Student: The site's most distinctive residue is a tryptophan on a helix of the target, CcmA from Sphingopyxis alaskensis, a cytochrome c biogenesis ATP-binding export protein.

The target is: MTVLLALDGVACIRGDRLVFEELSLALNRGDALWVRGPNGAGKSSLIRLAAGLLRPAAGRVVRRGRIALIDEAAALDSELPLRRALDFWARVDTVDGHAVDRAMDMMALNTLADVPVAMLSTGQRRRAAMVRVIASGAPIWLLDEPANGMDQAATARLVAAIATHRANGGAVLLASHFALAIPDLDELVMGVLA

The starting 87-residue minibinder is: DIIEKILSGKGEDDEDAMIEIVKILKERLREYLEEEEDDESVSEKIVEWIAQGLNQLRKKHGDFDVEKVEKLSGEEIEELLELIRSQ

The predicted pose of the binder on its target:
């Protein structure tokens, strides 16, 4: 039994509003869980709570390993060429010097290495955020709408990156409006609270 | 005041210094936040917050000195982190 992330009876309150309660989930090595539901159902709150950015109002969270998170904000210095912005994080994360090369290759961003981050399209910035996740070496991925703004080819690369991650014993918690072609994907449906 | 205390008097390679300072502040903040296990996800988001705020301060005031940051007291670290948050 190799639990990487577990929520046990977790409640989330934002301001005075109960967003969800008694939520339990467990991700073992190789697991992928799709969090689905309408906007406002608490998907992003769940992702942030799992990441430790929100304190649970009740229940317990266990994290056994580093987490890489995608949210709406990209933390890439907009004035730097893409490769340098990514290398900054690889050095902070103390990861293999070739990790950025492999991650850029997986997301097909090699030809944009010298382009300033500010000049990237929304979809290209989303792919760059995914490169950061892949290069991080984190066993736990928390992906909030990772395919948003991606075309079909980029989405296929994302799915392949997730498959590689899982094959290496990683786990994924994924919030997405629509189904991705990911095999053996468990589901968590949110949206029962109003 | 805290900025004056950590400014570099020499033109160091600011990227290498920035990386080391981010690592120092991450470790000092981990202790402050009472993280008991290897909860790297909280550290990762905190590192993003620190790096972005430090970069803004560097652009505004000049390069920082790693050794001067290493020597900061806990109170001074809190002051610096509060300034970073305001960016």
């Amino acid at each position: 039994m190799t639990v990487l992330l577990a929520l046990d009876g977790v409640a989330c309150i934002r301001g005075d509003r109960l967003v969800f309660e008694e939520l339990s989930l467990a991700l073992n090595r190789g697991d992928a869980l799709w969090v689905r539901g309408p906007n406002g159902a608490g998907k992003s709150s769940l992702i942030r709570l799992a990441a430790g950015l929100l304190r649970p109002a009740a229940g317990r969270v266990v994290r056994r390993g580093r987490i890489a998170l995608i949210d709406e904000a990209a933390a890439l210095d907009s004035e730097l060429p893409l490769r340098r912005a990514l290398d900054f994080w690889a050095r902070v994360d103390t990861v293999d010097g070739h990790a950025v090369d492999r991650a850029m290759d997986m997301m097909a961003l090699n030809t944009l290495a010298d382009v300033p981050v500010a000049m990237l399209s929304t979809g290209q910035r989303r792919r760059a955020a995914m490169v950061r996740v892949i290069a991080s070496g984190a066993p736990i991925w928390l992906l909030d709408e990772p395919a948003n703004g991606m075309d079909q080819a980029a989405t296929a690369r994302l799915v392949a990156a997730i498959a590689t991650h899982r094959a290496n014993g990683g786990a994924v918690l994924l919030a997405s409006h629509f189904a991705l072609a990911i095999p053996d994907l468990d589901e968590l449906v949110m949206g029962v609270l109003a | 005041d805290i900025i004056e205390k950590i400014l570099s008097g020499k033109g160091e390679d600011d990227e290498d210094a920035m990386i080391e300072i981010v690592k120092i502040l991450k470790e000092r903040l981990r202790e402050y936040l009472e993280e008991e296990e290897d909860d790297e996800s909280v550290s990762e988001k905190i590192v993003e917050w620190i790096a972005q705020g430090l970069n803004q301060l560097r652009k505004k005031h000049g390069d920082f000195d790693v050794e001067k940051v290493e020597k900061l007291s806990g109170e001074e670290i809190e002051e610096l982190l509060e300034l970073i948050r305001s960016q």

Tutor: All structures and binding effects here are computed rather than measured. Each mutant is compared with the reference, the best design so far.

Student: The starting binder has no reliable pose, so no contacts to assign. Suppose I claim that D39N, in a loop, with K45E and E48K, in helix 3, impairs recognition. True?

Tutor: True, recognition is predicted to suffer. The pose stays uncertain, so contacts cannot explain why.

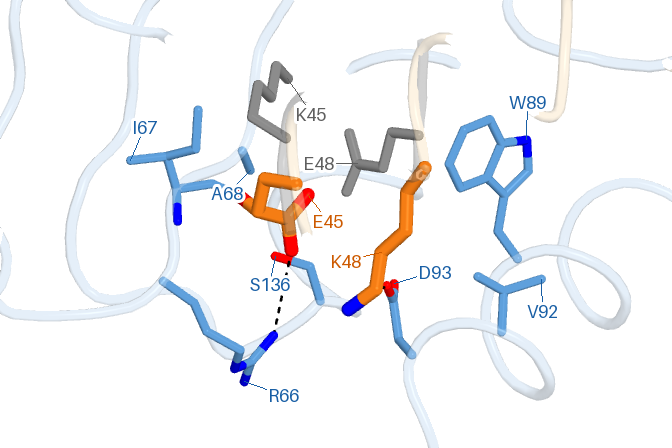
E48K and K45E near target Arg66, Trp89 and Asp93, with the old binder overlaid on the new pose (old side chains gray, new orange, target blue). In every panel, a dashed line is a polar contact in that particular model; only those that persist from model to model count as bonds in the text.

Student: Ile19, in binder helix 2, also has no assignable contacts. Does I19V help, hurt or do neither?

Tutor: It helps in the prediction and becomes the reference. A pose emerges with Val19 against target Phe88, Arg91 and Val92. The shorter side chain may fit this largely greasy patch better.

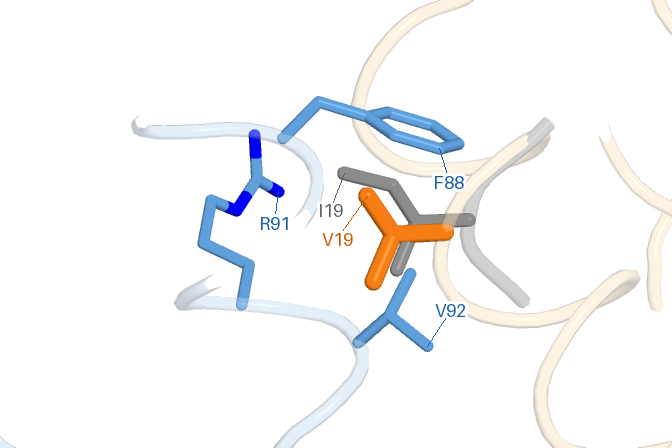
I19V beside target Phe88, Arg91 and Val92.

Student: Lys59, in binder helix 3, forms salt bridges with target Asp77 and Glu79. Would K59D be a step backward?

Tutor: Yes, predicted binding worsens greatly, and the pose becomes unreliable. Aspartate probably turns attraction to that acidic loop into repulsion.

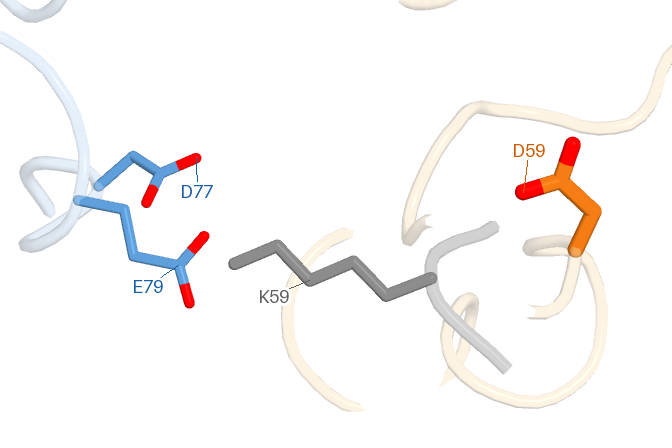
K59D overlaid on the earlier pose, with target Asp77 and Glu79.

Student: Asp16, in binder helix 2, pairs with target Arg91. How does D16M change affinity?

Tutor: Predicted affinity hardly moves, so the reference stays. Met16 rests against Arg91 while binder Glu15 takes over the salt bridge, perhaps compensating.

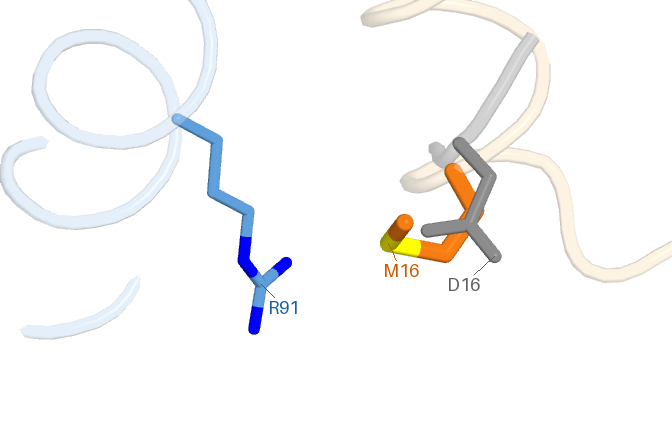
D16M beside target Arg91.

Student: Glu44, in binder helix 3, sits near the like charge of target Asp93. Is E44D likely to strengthen binding?

Tutor: No, it is predicted to be neutral and is not kept. Asp44 gains a salt bridge to target Arg66 but remains near Asp93, which may offset the gain.

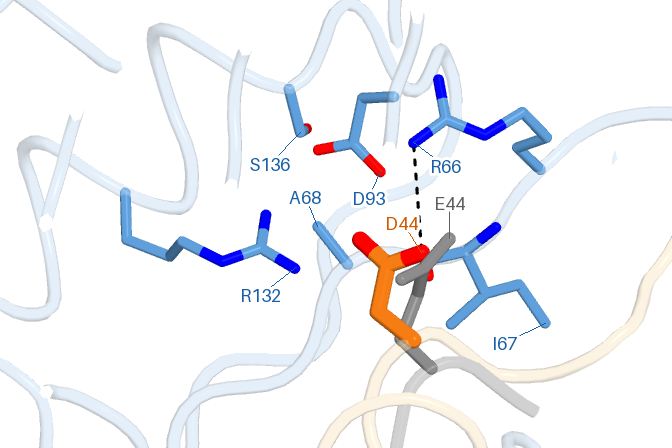
E44D with target residues including Arg66 and Asp93.

Student: Met18, in binder helix 2, just grazes target Phe88. What would happen with M18E?

Tutor: Binding is expected to weaken. Glu18 does lie against Phe88, but placing a charge beside a nonpolar ring probably costs more than the contact returns.

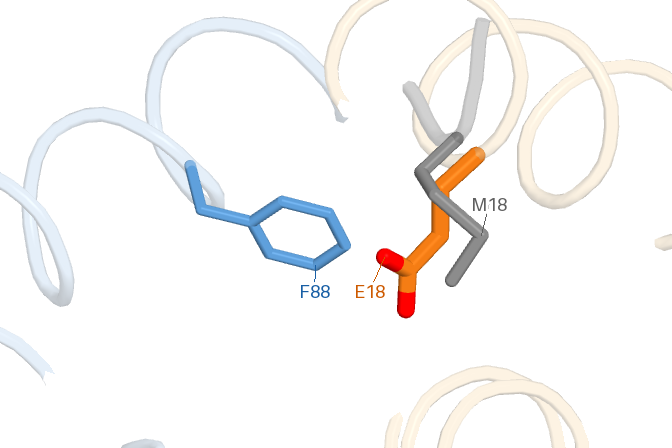
M18E beside target Phe88.

Student: Besides binder Asp16 at target Arg91 and Met18 at Phe88, Val47 in helix 3 touches target Trp89. Is it true that combining D16Y, M18I and V47A impairs recognition?

Tutor: True, and severely in the prediction, with no dependable pose left. Alanine may cover Trp89 too poorly, but no single mutation can be blamed.

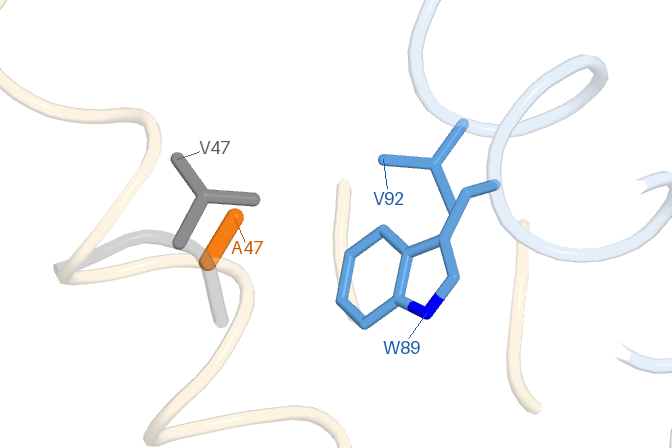
V47A near target Trp89 and Val92.

Student: Then rate V47W alone, replacing that valine against target Trp89: helpful, harmful or neutral?

Tutor: Very harmful, as modelled, and the pose again becomes uncertain. There is probably no room for so large a ring.

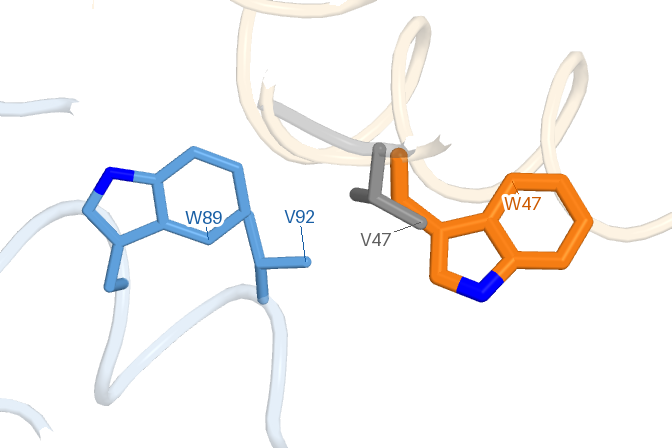
V47W near target Trp89 and Val92.

Student: Glu48, in binder helix 3, touches target Ala75 and Trp89 and forms a salt bridge with Arg132. Would E48W set the binder back?

Tutor: Yes, computed binding worsens. Trp48 contacts target Ala75, Leu76, Asp77 and Trp89, but the salt bridge goes. Binder Glu44 now meets Trp89, while binder Ala51 leaves it. Added bulk apparently cannot replace the charge pair.

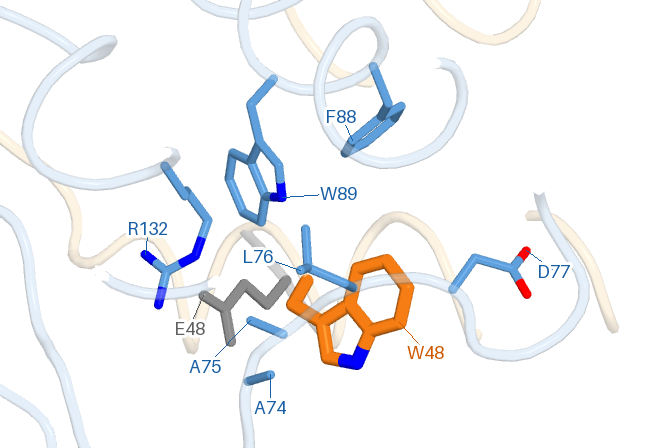
E48W with target Ala75, Leu76, Asp77, Trp89 and Arg132.

Student: In binder helix 3, Glu44 is near target Asp93, Lys45 touches Leu53 and Leu69 and pairs with Asp71, and Asn55 hydrogen-bonds to Asp77. How do E44D, K45T and N55F together change affinity?

Tutor: They raise predicted affinity, giving a new reference. Asp44 pairs with target Arg66, Thr45 meets target Ala51 and hydrogen-bonds to its backbone, and Phe55 settles against target Leu76, Asp77 and Phe88. Binder Val42 also reaches target Gly52 and Arg63. Nonpolar burial and the backbone bond could both contribute. E44D alone was neutral, but this mutant cannot divide the credit.

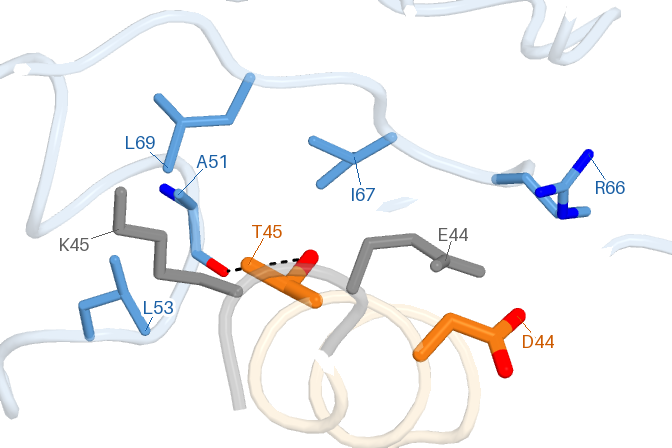
K45T and E44D near target Ala51, Leu53 and Arg66, with the old binder overlaid on the new pose.

Student: Arg58, in binder helix 3, forms a salt bridge with target Asp77. Is R58H likely to strengthen binding?

Tutor: No, the prediction is far weaker, without a trustworthy pose. Histidine is shorter and mostly uncharged, so it probably cannot maintain that pairing.

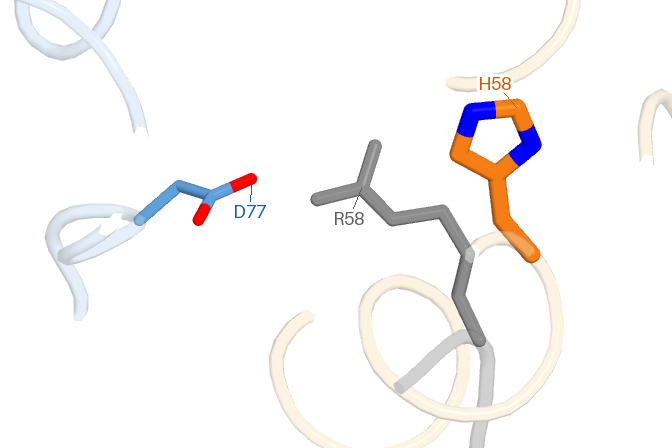
R58H beside target Asp77.

Student: Glu37, in binder helix 2, pairs with target Arg55. Suppose E37G were introduced?

Tutor: Little change is predicted, and the reference keeps glutamate. Gly37 makes no lasting contact, which suggests this salt bridge contributes little.

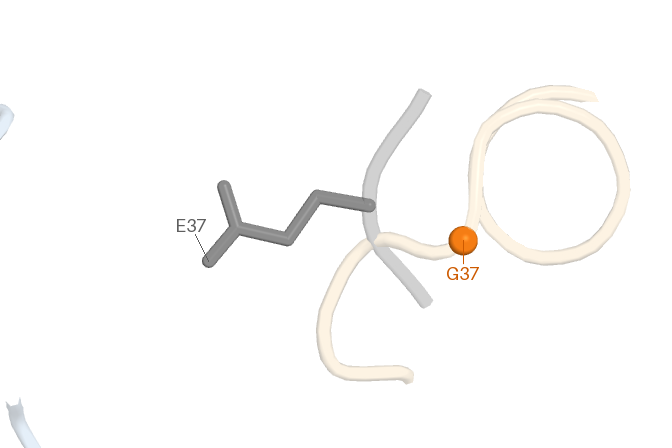
E37G, with the old binder overlaid on the new pose and no target residue close enough to draw.

Student: Binder Phe55 lies against target Leu76, Asp77 and Phe88. The reversion F55N would impair recognition: true or false?

Tutor: True, the predicted loss is large and the pose becomes unreliable. This isolates Phe55 as important in the current reference, probably because its ring covers nonpolar surface that asparagine cannot.

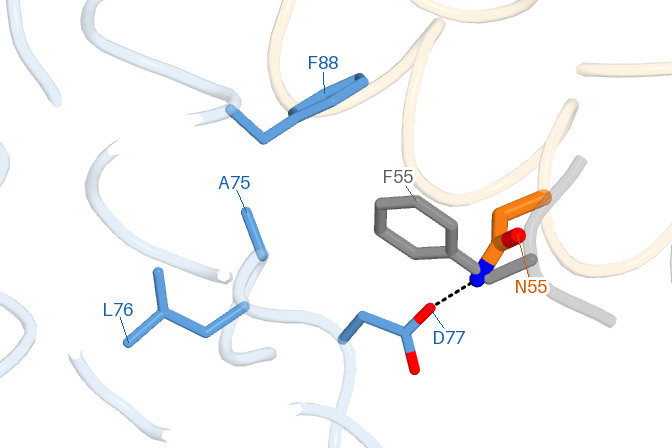
F55N near target Ala75, Leu76, Asp77 and Phe88.

Student: Trp49, in binder helix 3, has no consistent contact with the target. How would you rate W49Q?

Tutor: As helpful in the prediction, so it is carried forward. Gln49 touches target Leu53 and hydrogen-bonds to Asp71, suggesting that a slimmer, polar side chain suits this spot. Other contacts shift too: binder Val22 meets target Trp89 as Val47 leaves it, and binder Lys26 pairs with target Asp93, though Asp44 also nears that acid. Binder Lys23 loses a hydrogen bond to the backbone of target Arg91.

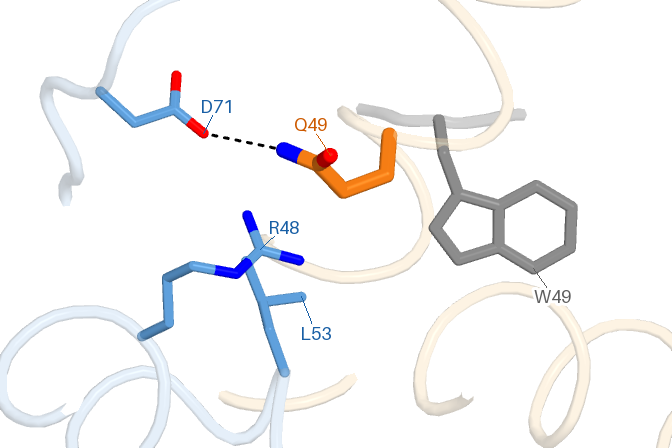
W49Q with target Arg48, Leu53 and Asp71.

Student: Ser41, in binder helix 3, only brushes target Arg63, Gly65, Arg66 and Ile67. Would S41N be a step backward?

Tutor: No, a predicted step forward, and it is kept. Asn41 hydrogen-bonds to the backbone of target Arg63 and rests against Gly65, although binder Arg85 loses a contact with target Arg55. The longer amide probably reaches backbone that serine could not.

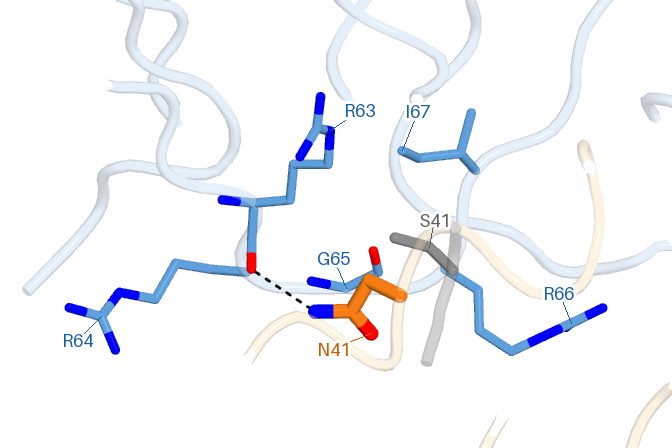
S41N beside target Arg63, Gly65, Arg66 and Ile67.

Student: Which design is best overall?

Tutor: That last mutant, carrying I19V, S41N, E44D, K45T, W49Q and N55F. It is predicted to be far better than the start, with a confidently modelled interface.

Its sequence is: DIIEKILSGKGEDDEDAMVEIVKILKERLREYLEEEEDDENVSDTIVEQIAQGLFQLRKKHGDFDVEKVEKLSGEEIEELLELIRSQ

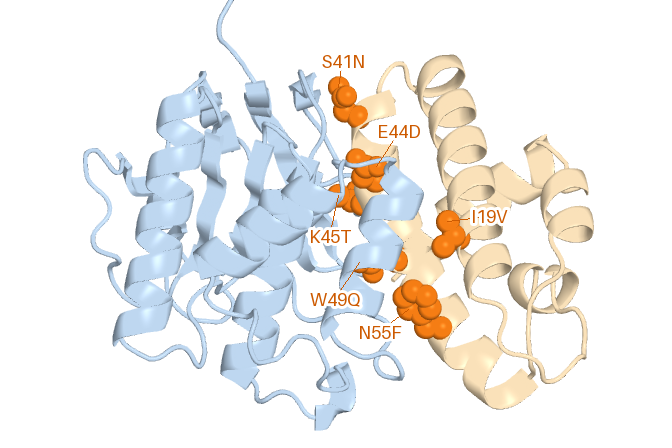
The final complex, with the target pale blue, the binder pale orange and side chains that differ from the start as orange spheres.

Student: So what does this target want from a binder?

Tutor: The predictions favor nonpolar cover for target Phe88, Trp89 and Val92, supplied by binder Met18, Val19, Val22 and the ring of Phe55. They favor positive charges at binder positions 58 and 59, facing target Asp77 and Glu79, and glutamate at 48, facing target Arg132. Neutral polar side chains suit binder positions 41 and 49, where they hydrogen-bond to the target's Arg63 backbone and Asp71. Thr45 fits that pattern, though it was never tested alone.

The salt bridges from binder positions 16 and 37 look dispensable. The predictions argue against tryptophan at binder positions 47, 48 or 49, an acid at 18 or 59, histidine at 58, and giving up the ring at 55.